Fitting a minibinder to an archaeal sorbitol dehydrogenase

How can a small protein hold on to a surface that mixes exposed backbone, greasy side chains and charges? Backbone needs aligned hydrogen bonds, hydrocarbon needs a matching shape, and charged groups need compensation for any water they give up. Our target, sorbitol dehydrogenase from Archaea, poses this problem to an 85-residue minibinder.

The target sequence, which may be one domain of the enzyme, is: MKAGILYGPRDLRIEEIDIPELTPGWVLLKIRTVGICGSDLHLYKEKTFIPISSVLGEGKYVPGHELAGEVKEVGEGVESLQEGDRVVVEPTINCGKCNWCKIGLFNLCESSGLIGFYYIGGLAEYCVVPEEKCFKLSKKSAWQSKIS

The starting binder is: GPRVVFVDEDGNRLNREPRPDEEATGFVYIEPDPDMPALAAPASVERVVETLREVLREGATIVEAARLFAARGVAVLVRVRPPPQ

Every structure and binding effect here is a prediction model's presumably reasonable guess, not a measurement.

At the start, binder Gly26, Val28 and Ile30, in and just after the first strand, form backbone hydrogen bonds with target Ile36, Val34 and Arg32, respectively. The binder's first helix lies across target Leu12, Ile14 and Leu123, and its second helix meets target Ile36 and Leu41. Acidic binder residues pair with target Lys2, Arg32 and Arg86. Each mutant is made from, and compared with, the best binder so far, called the parent sequence.

Is binding to the target enhanced by G11A+I62P? No, predicted binding is essentially unaltered, and the parent sequence stays. Ile62, in the binder's second helix, rests against target Ile36, Cys37, Gly38 and Leu41, whereas proline only grazes the last two. Ala11 brushes target Lys146 from a loop position that had no steady contact. New contacts elsewhere, including binder Phe27 against target Glu66, may offset the lost packing.

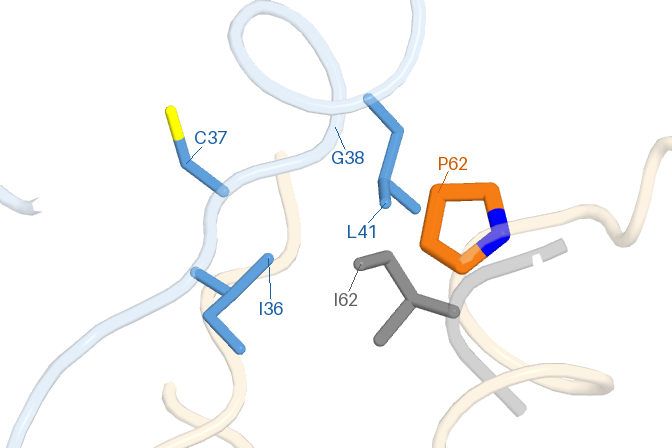
I62P is shown with target Ile36, Cys37, Gly38 and Leu41, with the old side chain gray, the new one orange and the target residues blue. These views use one predicted model apiece and draw its polar contacts as dashes; the text follows the consensus of the predictions, so the two can differ.

Would G26W be expected to bind less well than the parent sequence? Yes, far weaker binding is predicted. Binder Gly26 pairs its backbone with target Ile36, and with tryptophan there the binder cannot be placed reliably. A plausible reason is that the large, rigid indole finds no room while the two strands stay paired.

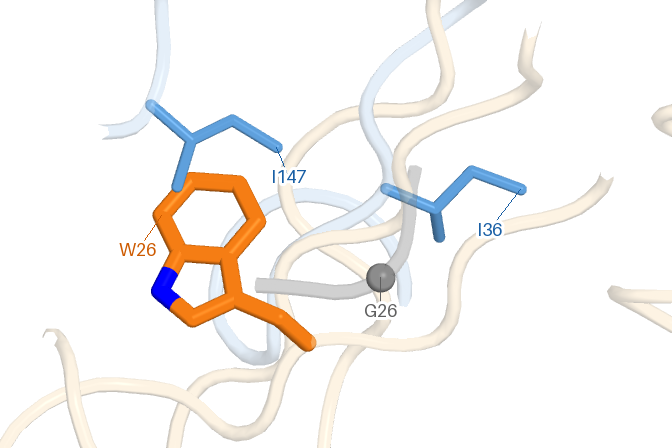
G26W is laid onto the parent's pose beside target Ile36 and Ile147.

Does E46D+F69K help or hurt? It hurts badly in the prediction, leaving no dependable binding arrangement. Glu46, in the binder's first helix, touches target Ile14 and forms a salt bridge with target Lys2, while Phe69 in the second helix lies against target Ile36. Aspartate keeps the charge but shortens the reach, and lysine brings a charge to a hydrophobic contact. Either could be responsible.

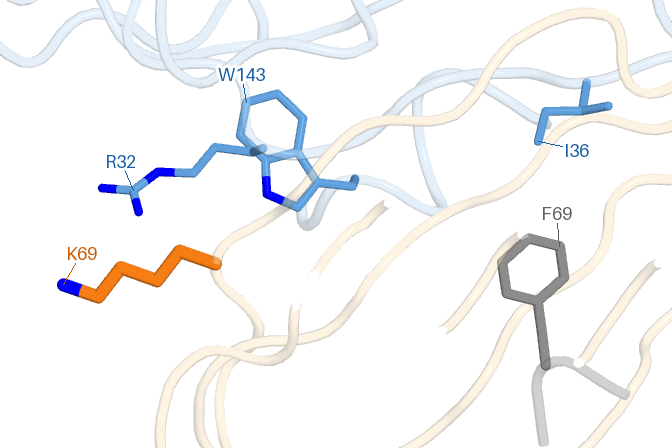
F69K is laid onto the parent's pose with target Arg32, Ile36 and Trp143.

If we make E31L+L52N, do we lose affinity? Yes, predicted affinity falls sharply, and the binder's position becomes uncertain. In the parent sequence, loop residue Glu31 forms a salt bridge with target Arg32, and Leu52 in the first helix nestles against target Leu12, Ile36 and Tyr44. Leucine cannot make that bridge, and asparagine offers a polar amide to greasy neighbours, so both mutations are suspects.

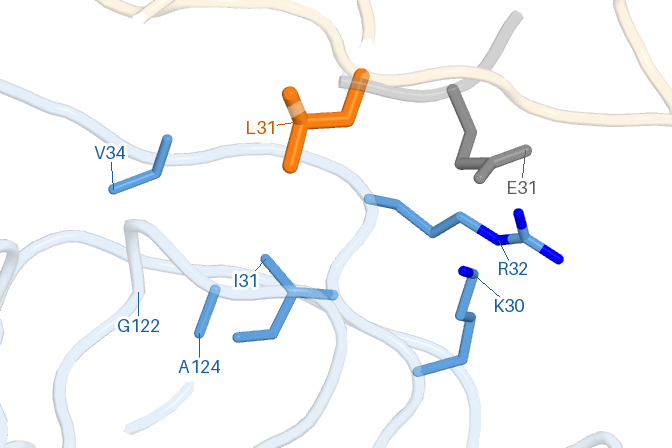
E31L is shown with target residues including Lys30, Ile31 and Arg32.

Is V49R+L52M an upgrade over the parent sequence? No, it is a large predicted downgrade, with no trustworthy complex. Val49, a helical turn from binder Leu52, sits on target Leu12, Ile14 and Leu123. Burying arginine's charge there would probably be costly. Methionine at 52 is chemically milder, but this pair cannot tell us whether it is tolerated.

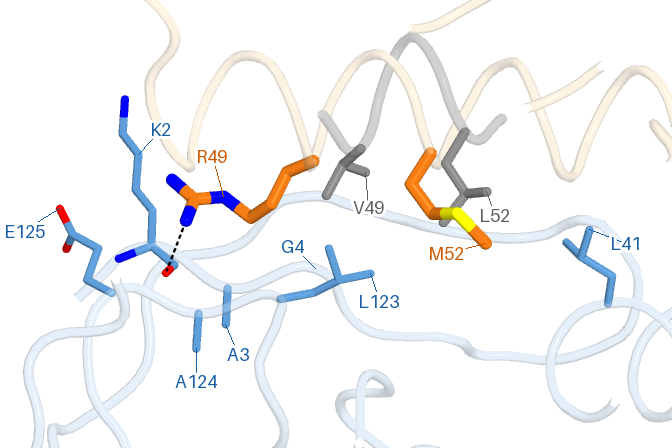
V49R+L52M is shown with target residues including Lys2, Leu41, Leu123 and Glu125.

Could you say whether, after E31D+V45L, the binder attaches better than before? Yes, it is predicted to attach better, and this mutant becomes the parent sequence. In the first helix, Val45 touches target Lys2, Ala3, Ala124 and Glu125. The longer leucine keeps Lys2 and Ala124 and reaches Ile14 and Leu123, plausibly filling the hydrophobic patch more fully.

Meanwhile, Asp31 shifts the loop's salt bridge from target Arg32 to Lys30, although it lies near the like charge of target Glu125. Binder Thr25 and Phe27 gain packing, while Leu52 loses target Tyr44 and Phe69 loses target Ile36. Neither mutation can claim the improvement alone.

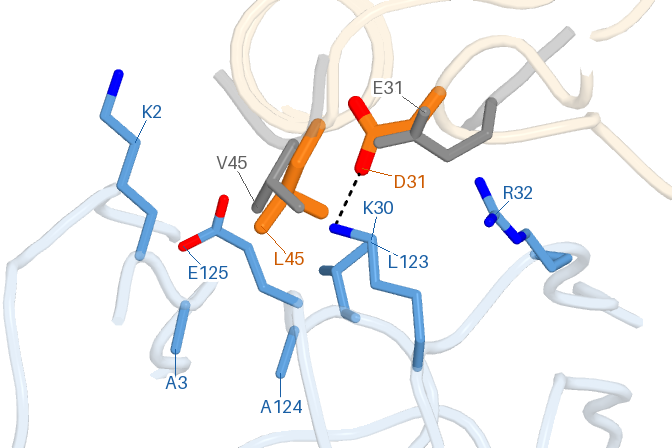
E31D+V45L is shown with target residues including Lys2, Lys30, Arg32, Leu123 and Glu125.

Is binding enhanced by L52N+R57S? No, predicted binding is greatly diminished, and no clear pose emerges. Binder Leu52 now contacts target Leu12 and Ile36, whereas Arg57, further along the helix, only skims target Arg10. Losing leucine's hydrophobic packing therefore seems the likelier cause, though serine could also weaken the helix.

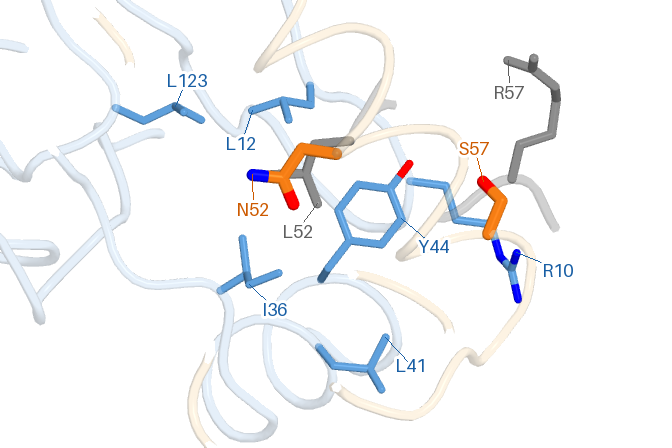
L52N+R57S is shown with target residues including Arg10, Leu12, Ile36 and Tyr44.

Would V28K+L52N be expected to bind less well than the parent sequence? Yes, much weaker binding is predicted, again without a reliable placement. Lysine puts a long, charged side chain where the binder's strand pairs with target Val34, and asparagine removes the hydrocarbon facing target Leu12 and Ile36. L52N has now accompanied a large loss with three different partners, which implicates it without isolating it.

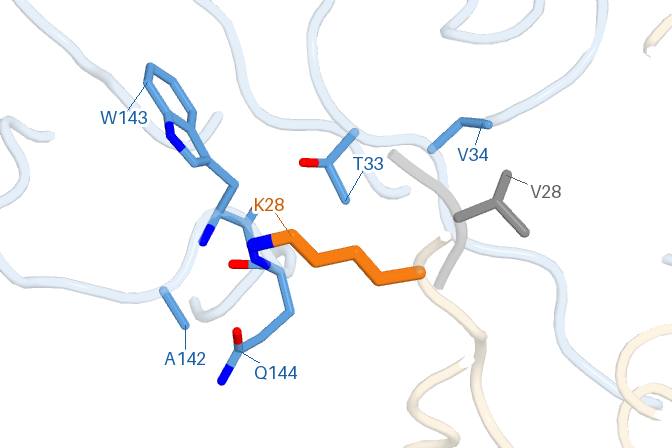
V28K is laid onto the parent's pose with target residues including Thr33, Val34 and Trp143.

Does F27P+D33S help or hurt? It hurts predicted binding. Binder Phe27 lies against target Thr33, Gly35 and Glu66, but proline makes only glancing contact with target Gly35 and Ile36, and nearby binder Thr25 loses its packing. Proline restricts the backbone and lacks an amide hydrogen, so it may distort the strand. In the loop, Ser33 removes a negative charge near target Glu70 but finds no steady partner.

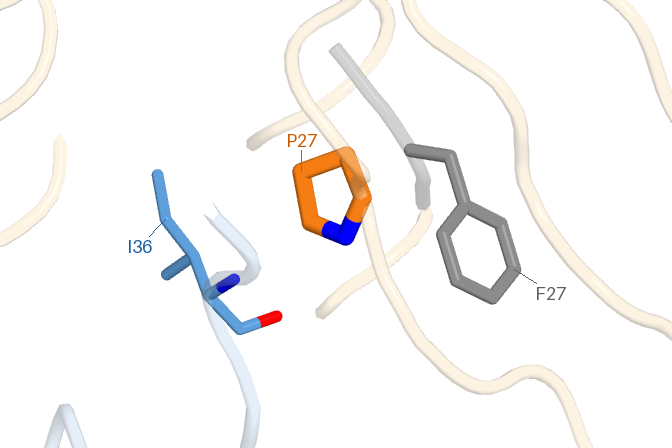
F27P is shown near target Ile36, with the parent binder laid onto the mutant's pose.

If we make I30L, do we lose affinity? No, we gain predicted affinity, and Leu30 joins the parent sequence. Both isomers, just past the binder's first strand, pair with the backbone of target Arg32 and touch target Val34, so the direct contacts do not explain the gain. Binder Asp31 and Asp33 do cease to sit near target Glu125 and Glu70, respectively. Perhaps moving the side chain's branch point lets the loop settle with less repulsion.

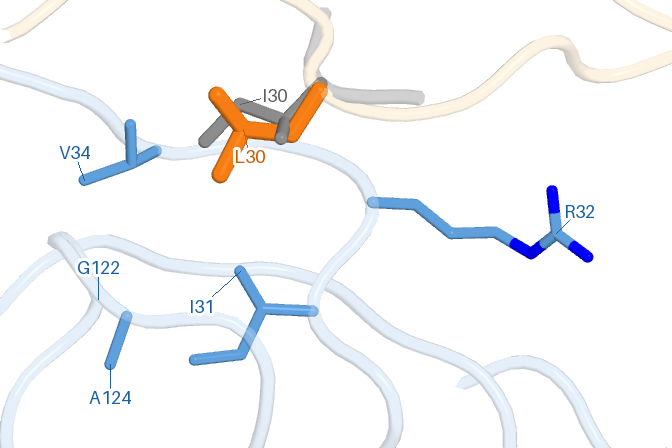
I30L is shown with target Ile31, Arg32, Val34, Gly122 and Ala124.

Is T25Y+G59Q an upgrade over the parent sequence? No, it is a predicted downgrade. Thr25, in the binder's first strand, fits against target Gly35, Ile36 and Cys37, while tyrosine keeps only Cys37. Loop position 59 scarcely reaches target Lys45 with either residue. New hydrogen bonds appear elsewhere, but binder Asp31 and Arg79 lose their salt bridges to target Lys30 and Glu66. The bulky ring may shift the interface, though replacing a flexible loop glycine could also matter.

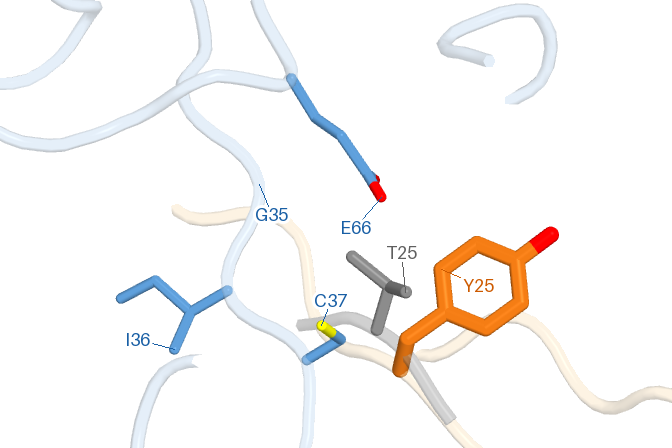
T25Y is shown with target Gly35, Ile36, Cys37 and Glu66.

Could you say whether R3E+G26L makes the binder attach better? Yes, it attaches better in the model, and both mutations enter the parent sequence. Loop position 3 has no steady target contact with either charge, and Leu26 keeps glycine's backbone bond to target Ile36. Elsewhere, binder Leu30 gains target Ile31, Asp31 gains a backbone hydrogen bond to target Arg32, and Pro37 meets target Trp143. Some contacts go, including the bridge from binder Asp35 to target Arg86.

Leucine favors a strand more than glycine does and may steady the pairing, although R3E could contribute. Position 26 evidently has room for a side chain, so tryptophan's trouble probably lies in its particular size and shape.

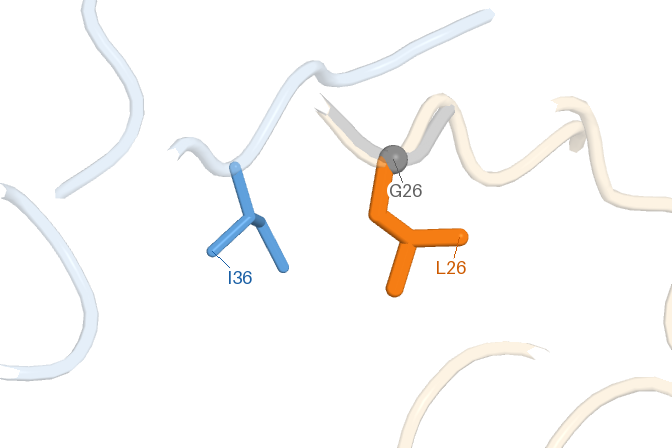
G26L is shown beside target Ile36.

Is binding enhanced by F27S? No, it is predicted to be essentially unaltered, and Phe27 stays. Serine gives up the ring's packing against target Thr33, Gly35 and Glu66 and only brushes the target strand. The ring thus appears dispensable, suggesting that F27P+D33S suffers from proline's backbone constraints or from the loss of Asp33.

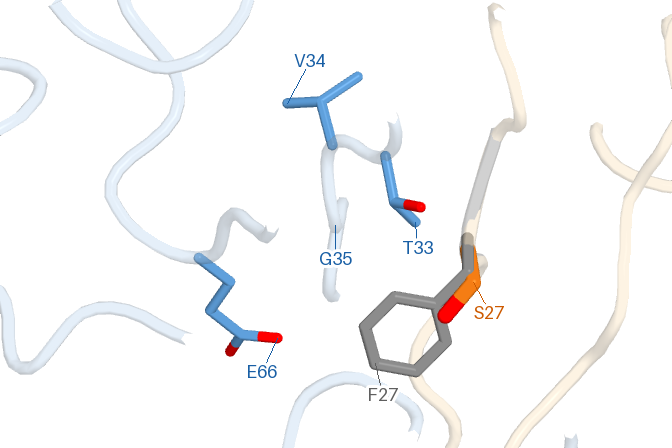
F27S is shown with target Thr33, Val34, Gly35 and Glu66.

Would D31E+P42D be expected to bind less well than the parent sequence? No, comparable binding is predicted, and neither mutation is kept. Binder Glu31 trades aspartate's backbone hydrogen bond to target Arg32 for salt bridges with target Lys30 and Arg32. Loop position 42 has no steady contact either way, and binder Met36 and Pro37 leave target Trp143. The bridges may merely balance these losses, since water competes strongly for exposed charges.

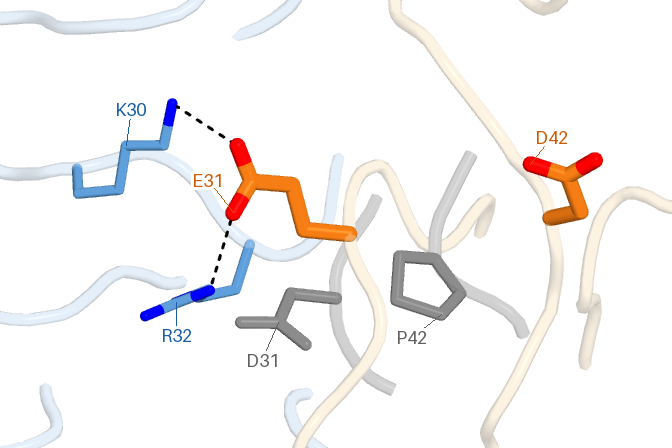
D31E+P42D is shown with target Lys30 and Arg32.

Does P42D alone help or hurt? Neither, according to the prediction, so the parent sequence stands. Proline and aspartate both lack a steady target partner here. Binder Asp35 regains its bridge to target Arg86, while the Asp31 backbone bond and the Pro37 contact disappear. Together with the previous mutant, this suggests that D31E also has little net effect.

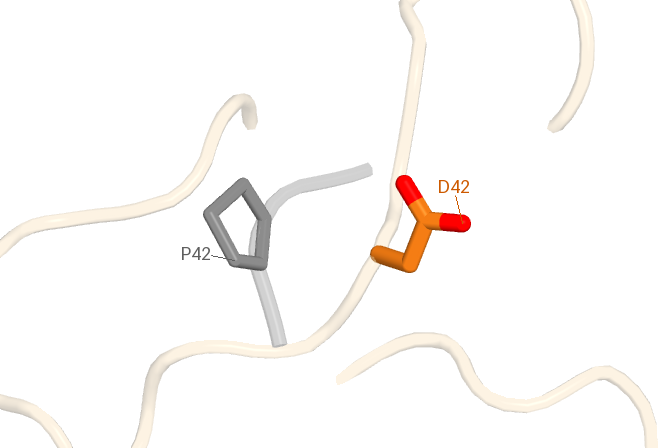
P42D is shown with no target residue close enough to draw.

If we make D31E+L77R, do we lose affinity? No, predicted affinity is kept, though without a gain the parent sequence stays. Leu77, in the binder's second strand, leans on target Trp143, whereas arginine just grazes target Ala142. Binder Pro37 also loses Trp143, and Glu31 rests against target Lys30 and Arg32 in place of the backbone bond. These contacts with the tryptophan seem to carry little of the load.

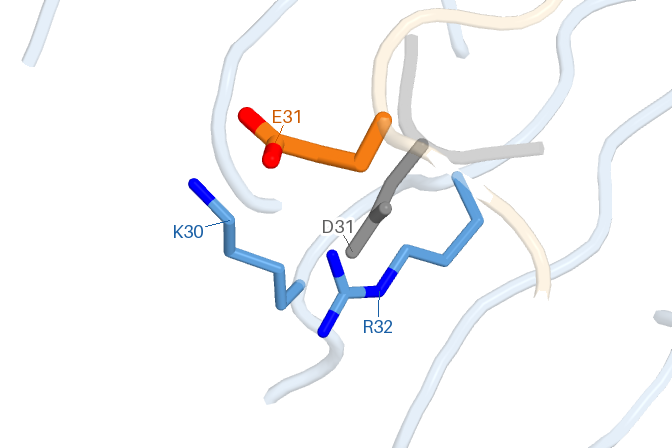
D31E is shown with target Lys30 and Arg32.

Is E9L+V28A an upgrade over the parent sequence? No, it is a sideways move in predicted binding and is not carried forward. Loop position 9 makes no steady target contact before or after. Ala28 preserves valine's backbone bond to target Val34, which suggests that the pairing matters more here than the branched side chain.

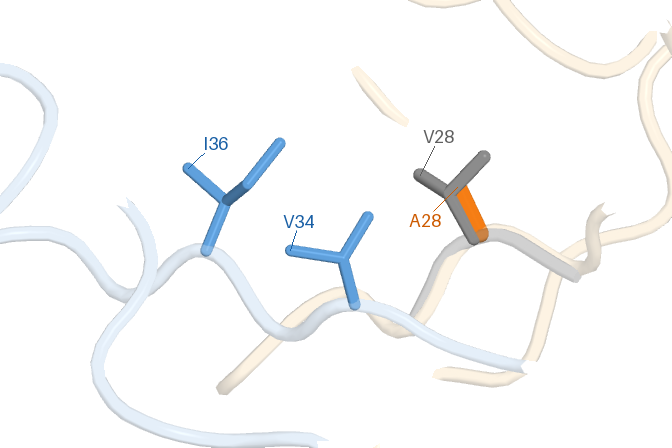
V28A is shown with target Val34 and Ile36.

The best design overall carries R3E+G26L+I30L+E31D+V45L. It is predicted to bind far better than the start, with a confidently modelled interface.

Its sequence is: GPEVVFVDEDGNRLNREPRPDEEATLFVYLDPDPDMPALAAPASLERVVETLREVLREGATIVEAARLFAARGVAVLVRVRPPPQ

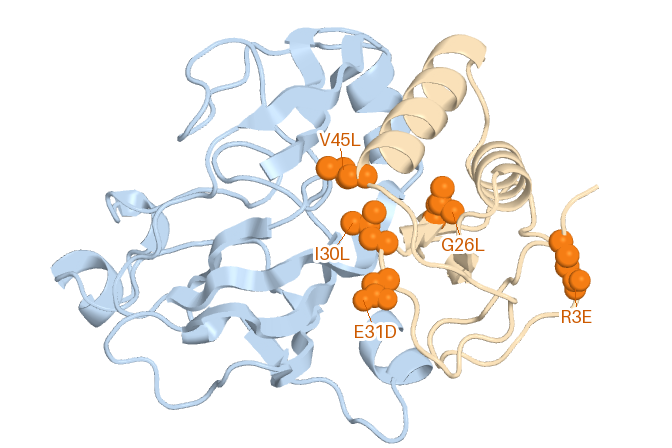
The final complex shows the target in pale blue and the binder in pale orange, with side chains that differ from the start as orange spheres.

What, then, does this target want? The predictions favor a binder strand whose positions 26, 28 and 30 pair with the backbone of target Ile36, Val34 and Arg32. Leucine suits 26 and outperforms isoleucine at 30, while 27 accepts serine and 28 accepts alanine. Tryptophan at 26 is strongly disfavored. Tyrosine at 25, proline at 27 and lysine at 28 also look risky, although each appears only alongside another mutation.

On the first helix, the predictions favor aliphatic side chains, with binder Leu45, Val49 and Leu52 covering target Leu12, Ile14, Ile36 and Leu123. Mutants that bring charged or polar groups to 49 or 52 fare very poorly. Around this core, the best design keeps binder Glu46 paired with target Lys2, Asp33 with target Arg32 and Arg86, and Arg79 with target Glu66, while extra salt bridges from position 31 bring no net predicted gain. Above all, the predictions favor keeping the strand paired and the helix face hydrophobic.